Biochemist: What is the target, and where does the binder sit?

Structural biologist: It is a DUF7674 family protein from Lysobacter. Our nanobody covers a patch of helices and loops that mixes hydrophobic and charged side chains. All structures and outcomes here come from a structural model, so they are plausible predictions that no measurement has verified.

Biochemist: The target sequence is: MNYDQAAMELASRVRRRFPEEASRTDLWLEERGSADLPQSGYLWIEAFAGRVTDAVRDRRSANVIELTGFFAVEYREGSAAVQHIIDVAFAENILFGIDADARRWAWPHIATAIRQLYAGIWGVPRP

The starting nanobody, numbered sequentially rather than by an antibody scheme, is: QVQLQESGGGLVQPGGSLRLSCAASGTIFSISALGWYRQAPGKERELVASILWDGGTGYAESVEGRFTISRDNVKNTLYLQMNSLKPEDTAMYYCRDKVTNSWGQGTQVTVSS

A model of the two together, with the target as the first chain:
């Protein structure tokens, strides 16, 4: 299975749909030294999950809905490789480092398919 | 081909500690997305802890505060320090490279009085 190619292709679709969020993701990676690392679609999708994290911190519900909704569609329609990338790179990391109150706030705004993946990894956020 | 080999499991009393290691080869370790998973008898495999390429960590609520994941990019080794062990931590522990979806063979941890 070619996860690297699937992740790079997914990243291309994400860039086309969310160019401003993609630019912020590129900057975030550059600031952390990504120029010195091999290209990785997985790493990019993982870093892009931080745009959901940012939206949660800022209580921007429309962004949470729209971003997770896009990945939910990609998951439903994607190959096994795309599904794997969305599961472990995106869904796992969308609430990374978020406090309990913010996680509870975010939960109803996250697309159902993405919530199910997250819960399978971390469990449902506690009340 | 990525190869992962776990070690450090064993039998320990409640409240004890163990340190698991996962030696990795055949991957660019510095960009790996690594995690520890466990599977108790009769249960599905579950994520215990993960670590990002830049050192950020995440933990299952059941182990948070007791377990610490870390990585050594020079030795290409992933670690799980397990403190304050409980009988419910009894499981086969696996490391995984999420980028390649590669699994180790597992190391058994048994916590009993």
């Amino acid at each position: 299975m070619n996860y690297d190619q699937a992740a790079m292709e997914l990243a291309s679709r994400v860039r086309r749909r969310f160019p401003e969020e993609a630019s912020r993701t590129d900057l975030w990676l550059e600031e952390r030294g990504s120029a010195d690392l091999p290209q990785s679609g997985y790493l990019w999708i993982e870093a892009f999950a931080g745009r959901v994290t940012d939206a949660v911190r800022d209580r921007r519900s429309a962004n949470v809905i729209e971003l997770t909704g896009f990945f939910a569609v990609e998951y439903r329609e994607g190959s096994a490789a795309v599904q794997h990338i969305i599961d472990v790179a995106f869904a796992e990391n969308i609430l990374f480092g978020i406090d309990a109150d913010a996680r509870r706030w975010a939960w109803p705004h996250i697309a159902t398919a993405i919530r199910q993946l997250y819960a399978g990894i971390w469990g449902v956020p506690r009340p | 081909q990525v190869q992962l080999q776990e070690s450090g499991g064993g039998l320990v009393q409640p409240g004890g500690s163990l340190r698991l290691s996962c030696a990795a080869s055949g991957t660019i370790f510095s960009i790996s997305a690594l995690g520890w998973y466990r599977q108790a008898p009769g249960k599905e495999r579950e994520l215990v802890a993960s670590i990002l390429w830049d050192g950020g960590t995440g933990y299952a609520e059941s182990v948070e505060g007791r377990f610490t994941i870390s990585r050594d990019n020079v030795k290409n080794t992933l670690y799980l320090q397990m403190n304050s062990l409980k009988p419910e931590d009894t499981a086969m522990y696996y490391c995984r490279d999420k980028v390649t979806n590669s699994w180790g063979q597992g190391t058994q941890v048994t916590v009993s009085s």

Each step modifies the best design so far, the template. What happens with V99M and N101M?

Structural biologist: In CDR3, V99 rests on target Y42, while N101 touches target H84 and hydrogen-bonds to Y3. The pair is expected to reduce affinity, so the template stays. Both methionines keep the packing, but the hydrogen bond disappears, as does binder D54's salt bridge with target R32. Those polar losses may be the cost.

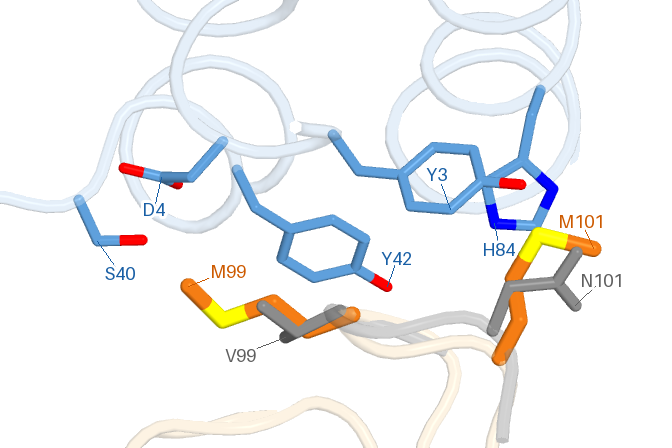
V99M and N101M near target Y3, Y42 and H84, with old side chains gray, new ones orange and target residues blue. Here and below, any dashes link polar atoms that lie close in one sampled model; the discussion ignores those that don't recur across predictions.

Biochemist: What about G58I?

Structural biologist: G58, in CDR2, grazes target F96 and W122. Predicted binding is far weaker, with no reliable placement of the nanobody. A branched side chain probably lacks room beside those rings.

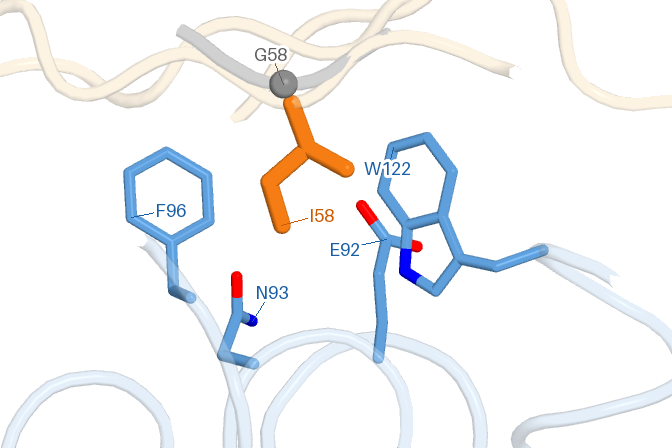
G58I overlaid on the template's pose, near target F96 and W122.

Biochemist: And D54K, K98I and V99E together?

Structural biologist: D54 in CDR2 pairs with target R32. K98 in CDR3 lies against target Y42 and V88, makes a backbone hydrogen bond with H84 and forms a salt bridge with E92. Binder V99 touches target Y42. This step is expected to hurt badly, and the pose becomes uncertain. Removing two charge pairs is a plausible cause, though no substitution is isolated.

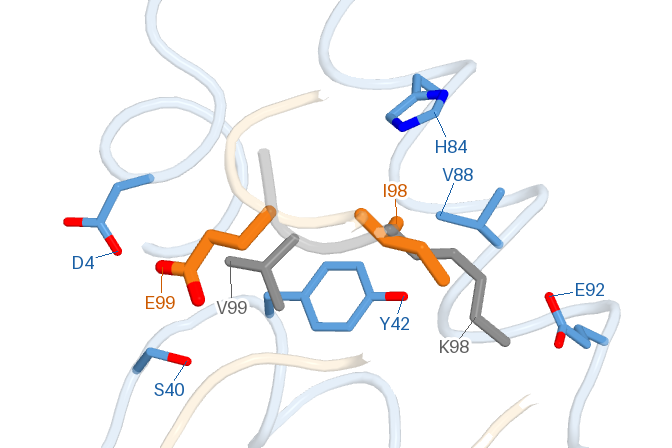
K98I and V99E near target D4, Y42, V88 and E92.

Biochemist: How do I28D, G56S and G58A fare?

Structural biologist: I28 in CDR1 contacts target P38. Both CDR2 glycines skim target F96, and G58 also skims target W122. The combination is expected to enhance affinity and becomes the template. S56 now packs against target F96, and A58 against target F96 and W122, while D28 hardly reaches target P38. Small side chains may fill space that glycine leaves empty, but the credit cannot be divided.

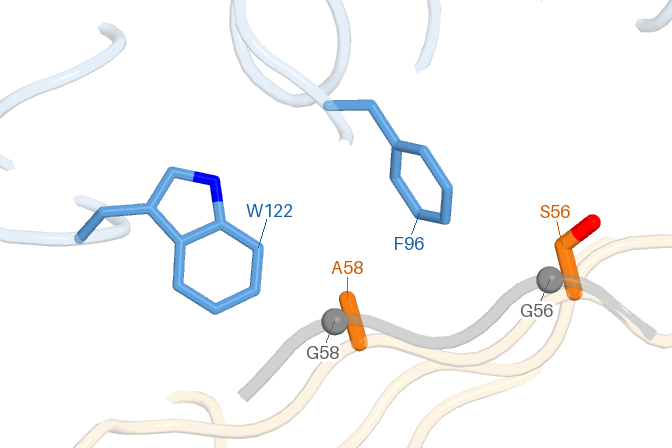
G56S and G58A beside target F96 and W122.

Biochemist: What does V99R do?

Structural biologist: V99 leans on target Y42. Arginine is predicted to boost binding greatly and is carried forward. It keeps that contact and adds a salt bridge with target D4. Its long stem apparently covers the ring while delivering a positive charge to the acid.

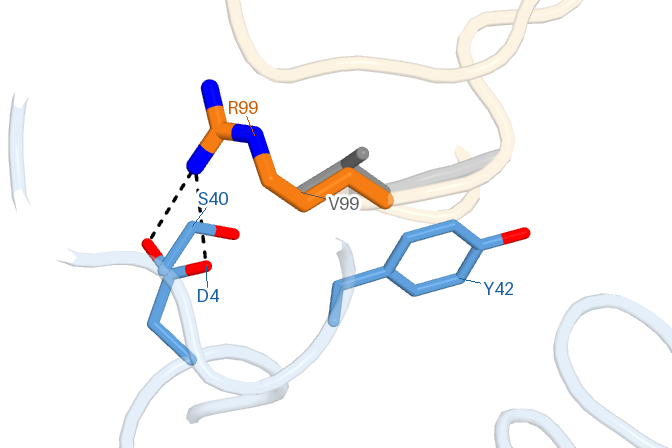
V99R with target D4, S40 and Y42.

Biochemist: And L52K with N101L?

Structural biologist: L52 in CDR2 touches target E46 and F96, and N101 meets target Y3 and H84. Predicted binding is weaker, so neither is kept. K52 adds a hydrogen bond to target N93, while L101 retains its packing but loses the hydrogen bond to target Y3. That loss may outweigh anything lysine offers.

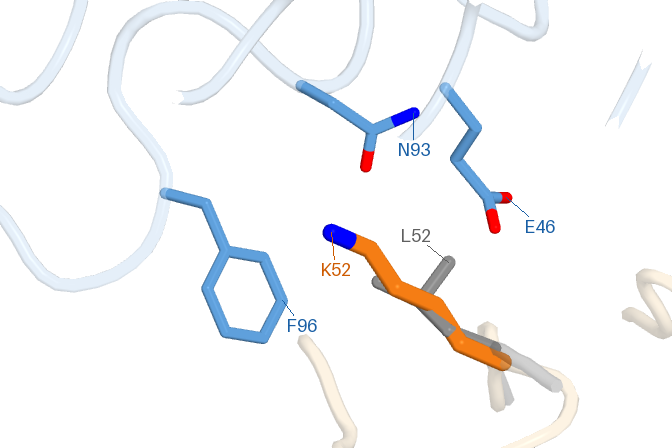
L52K with target E46, N93 and F96.

Biochemist: What about R99Y?

Structural biologist: R99 pairs with target D4 and lies on Y42. Tyrosine is expected to reduce affinity sharply. It touches both and hydrogen-bonds to D4, which suggests that a neutral donor is a poor substitute for a positive charge here.

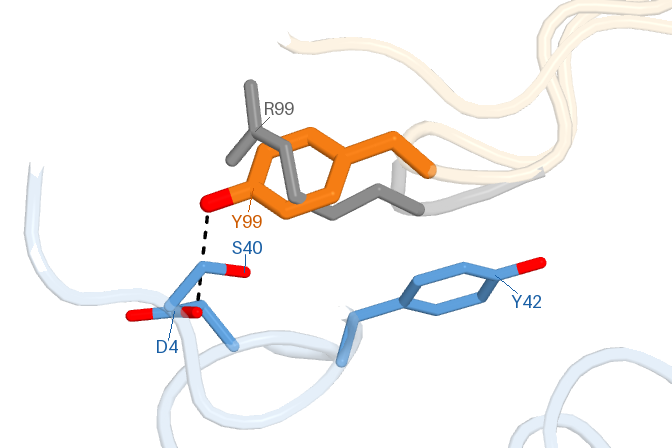
R99Y with target D4, S40 and Y42.

Biochemist: How about S30F, W53L and Y59I?

Structural biologist: W53 in CDR2 nestles among target L29, R32, L37 and L43. S30 in CDR1 only brushes target L37, as Y59 in CDR2 does target W122. The set is predicted to diminish binding greatly. F30 packs against target L37, P38 and S40, but L53 reaches just target W28 and L43, and binder I31 loses contacts. Leucine may underfill the tryptophan's space. Binder D28 also approaches target D4, possibly adding repulsion.

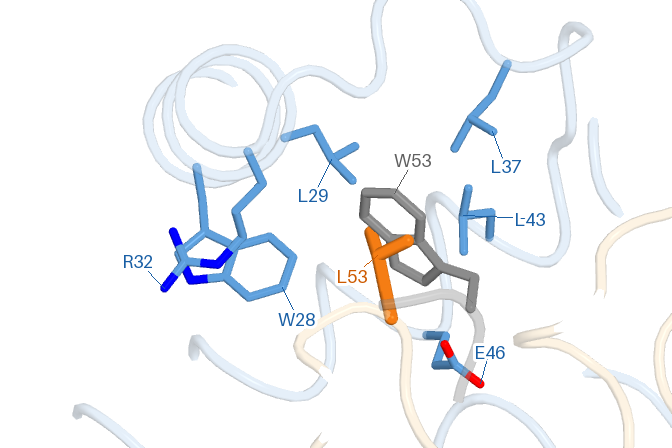
W53L among target W28, L29, R32, L37 and L43.

Biochemist: What follows from D28V, K98W and N101M?

Structural biologist: D28 grazes target P38, K98 engages target Y42, H84, V88 and E92, and N101 meets target Y3 and H84. Predicted binding is much weaker, and no dependable pose emerges. Tryptophan cannot supply lysine's salt bridge, and methionine is a poor hydrogen-bond partner, so either could contribute.

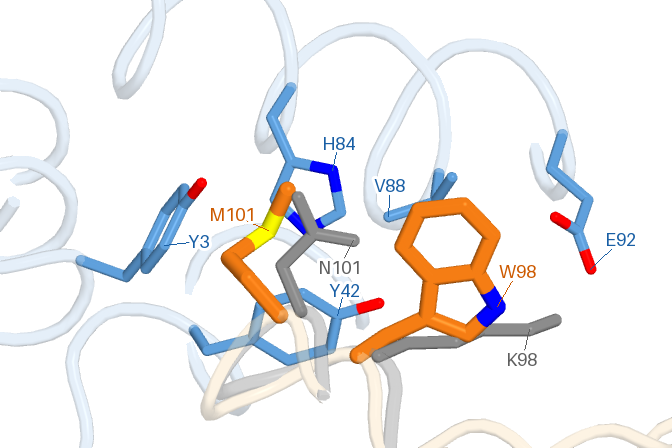
K98W and N101M overlaid on the template's pose, near target Y3, Y42, H84 and E92.

Biochemist: And I31F alone?

Structural biologist: I31 in CDR1 fits against target L37, P38, S40 and L43. Phenylalanine is expected to hurt. It keeps only target L37 and P38, perhaps because a broad, rigid ring fits this loop awkwardly.

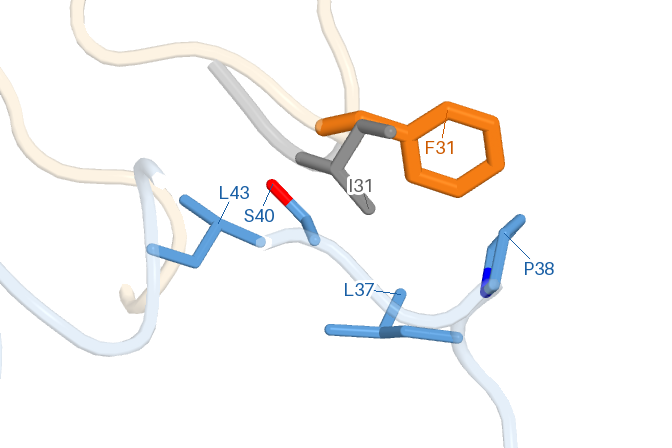
I31F beside target L37, P38, S40 and L43.

Biochemist: What about W53Y, A58G and R99Y?

Structural biologist: W53 sits among target L29, R32, L37 and L43, A58 against target W122, and R99 against target D4 and Y42. Together the substitutions are expected to reduce affinity greatly. Y53 trades target R32 for W28 and gains a backbone hydrogen bond with target E46. G58 makes only glancing contact, and Y99 loses the salt bridge. That loss could suffice, judging by R99Y alone, even though binder D54 gains a bridge to target R32.

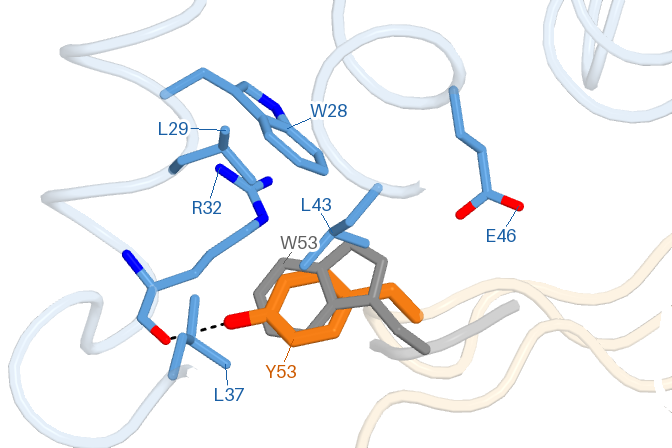
W53Y among target W28, L29, R32, L37, L43 and E46.

Biochemist: How does I31V with L52K fare?

Structural biologist: I31 contacts target L37, P38, S40 and L43, and L52 contacts target E46 and F96. Predicted binding is stronger, making this the template. V31 keeps only target L37 and P38, while K52 adds target N93. Lysine plausibly suits the acidic E46, although no salt bridge appears. This hints that N101L was the liability in the earlier pairing. Valine also sheds the same contacts as phenylalanine, so their loss alone does not explain I31F.

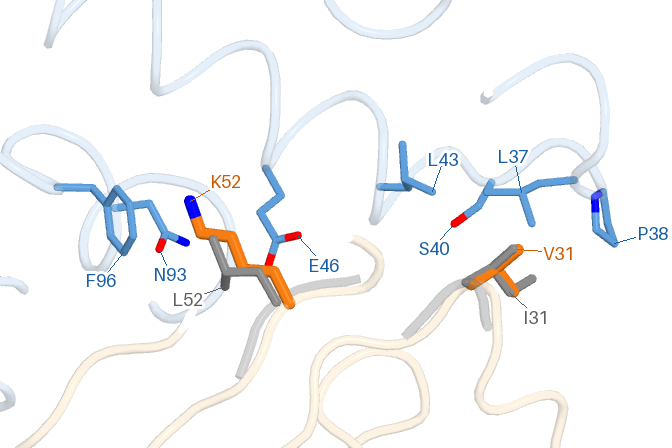
I31V and L52K with target L37, P38, E46, N93 and F96.

Biochemist: And A33L, S56G and N101K?

Structural biologist: A33 in CDR1 touches target Y42, S56 touches target F96, and N101 meets target Y3 and H84. This step is expected to hurt severely, leaving no trustworthy pose. Crowding by leucine, lost serine packing or a disrupted hydrogen bond could each be responsible.

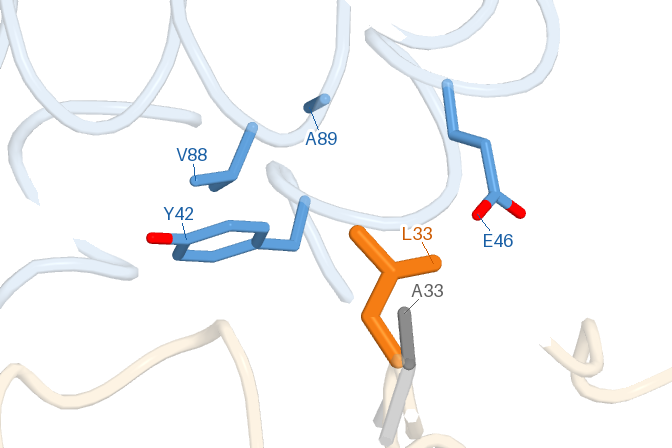
A33L near target Y42, E46, V88 and A89.

Biochemist: What does A33F do by itself?

Structural biologist: A33 sets its methyl group against target Y42. The substitution is predicted to diminish binding. F33 additionally reaches target L43, but binder W53 loses target L29, so the ring may disturb neighboring packing.

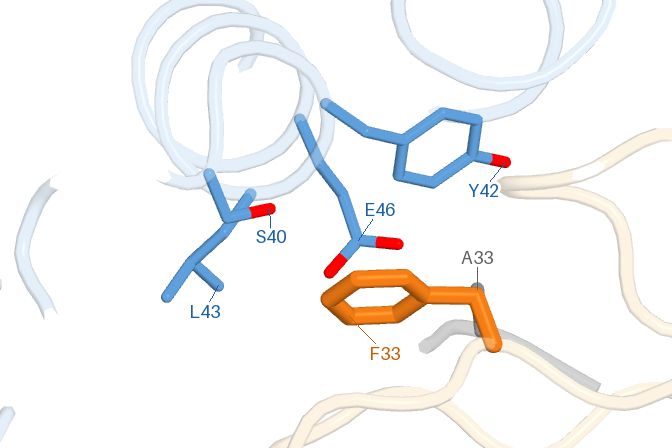
A33F near target S40, Y42, L43 and E46.

Biochemist: What about K52L with R99A?

Structural biologist: K52 lies along target E46, N93 and F96, and R99 spans target D4 and Y42. Predicted binding is weaker. L52 retains only target E46, and A99 only target Y42. The missing salt bridge probably matters, though both positions give something up.

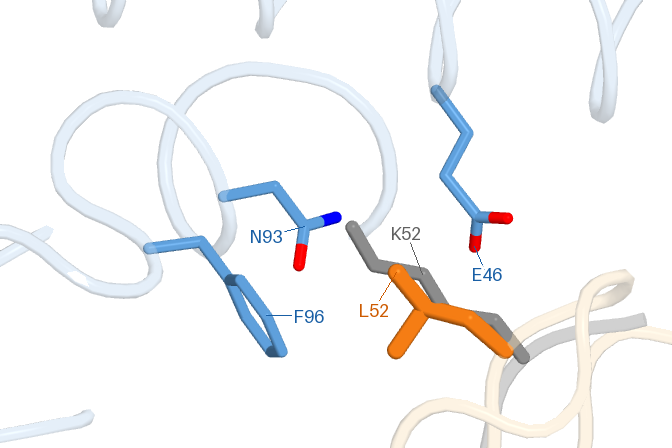
K52L with target E46, N93 and F96.

Biochemist: And K98H?

Structural biologist: K98 contacts target Y42, H84 and V88 and pairs with E92. Histidine is expected to reduce affinity. The packing and backbone hydrogen bond survive, but the shorter, mostly neutral side chain loses the salt bridge. New bonds from binder K52 to target N93 and binder D54 to target R32 apparently fail to compensate.

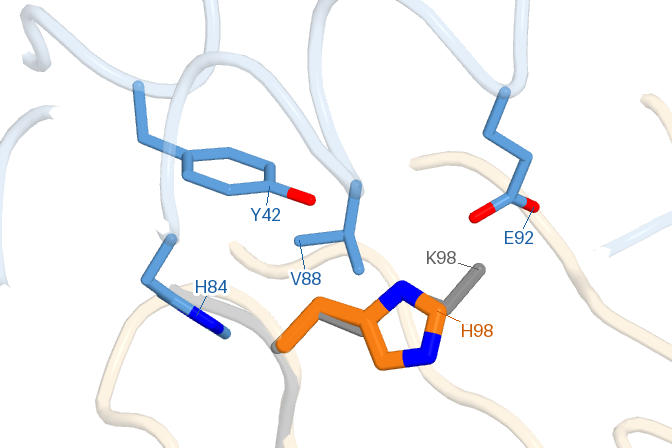
K98H with target Y42, H84, V88 and E92.

Biochemist: How does R99Y behave on this template?

Structural biologist: R99 still bridges to target D4 and rests on Y42. Predicted binding is again far weaker. Tyrosine contacts both and hydrogen-bonds to D4, so the lost charge remains the likely reason.

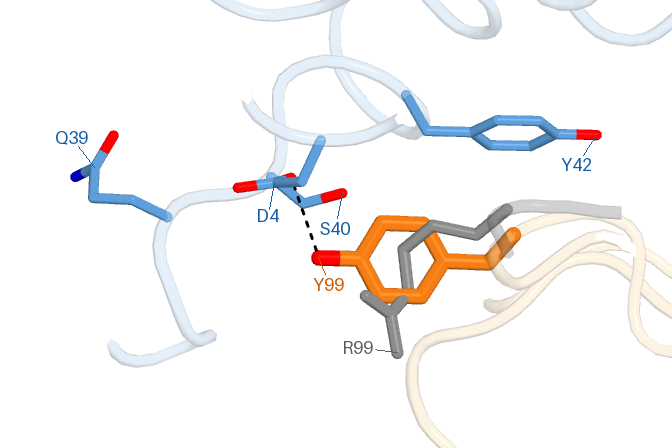
R99Y with target D4, Q39, S40 and Y42.

Biochemist: Which design comes out best overall?

Structural biologist: The one carrying I28D, I31V, L52K, G56S, G58A and V99R. Its predicted binding is far stronger than the starting nanobody's, and its interface is modelled with confidence.

Its sequence is: QVQLQESGGGLVQPGGSLRLSCAASGTDFSVSALGWYRQAPGKERELVASIKWDGSTAYAESVEGRFTISRDNVKNTLYLQMNSLKPEDTAMYYCRDKRTNSWGQGTQVTVSS

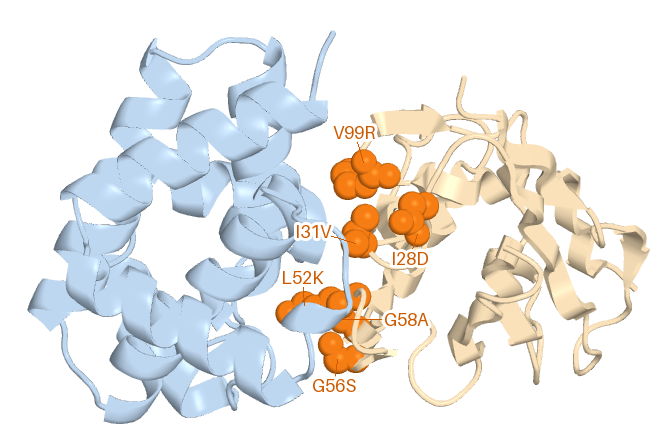
The final complex, with the target pale blue, the binder pale orange and side chains that differ from the start as orange spheres.

Biochemist: So what does this target want from a binder?

Structural biologist: The predictions favor long, positive side chains in CDR3: K98 for target E92 and R99 for target D4, both lying against target Y42. Single substitutions support these most directly. Combined steps suggest keeping N101 to hydrogen-bond with target Y3, and the large W53 among the target's leucines. They also favor V31 together with K52, and small S56 and A58 against the aromatic patch of target F96 and W122.

The predictions argue against removing the charge at binder position 98 or 99, and against bulky choices such as phenylalanine at 31 or 33 and isoleucine at 58.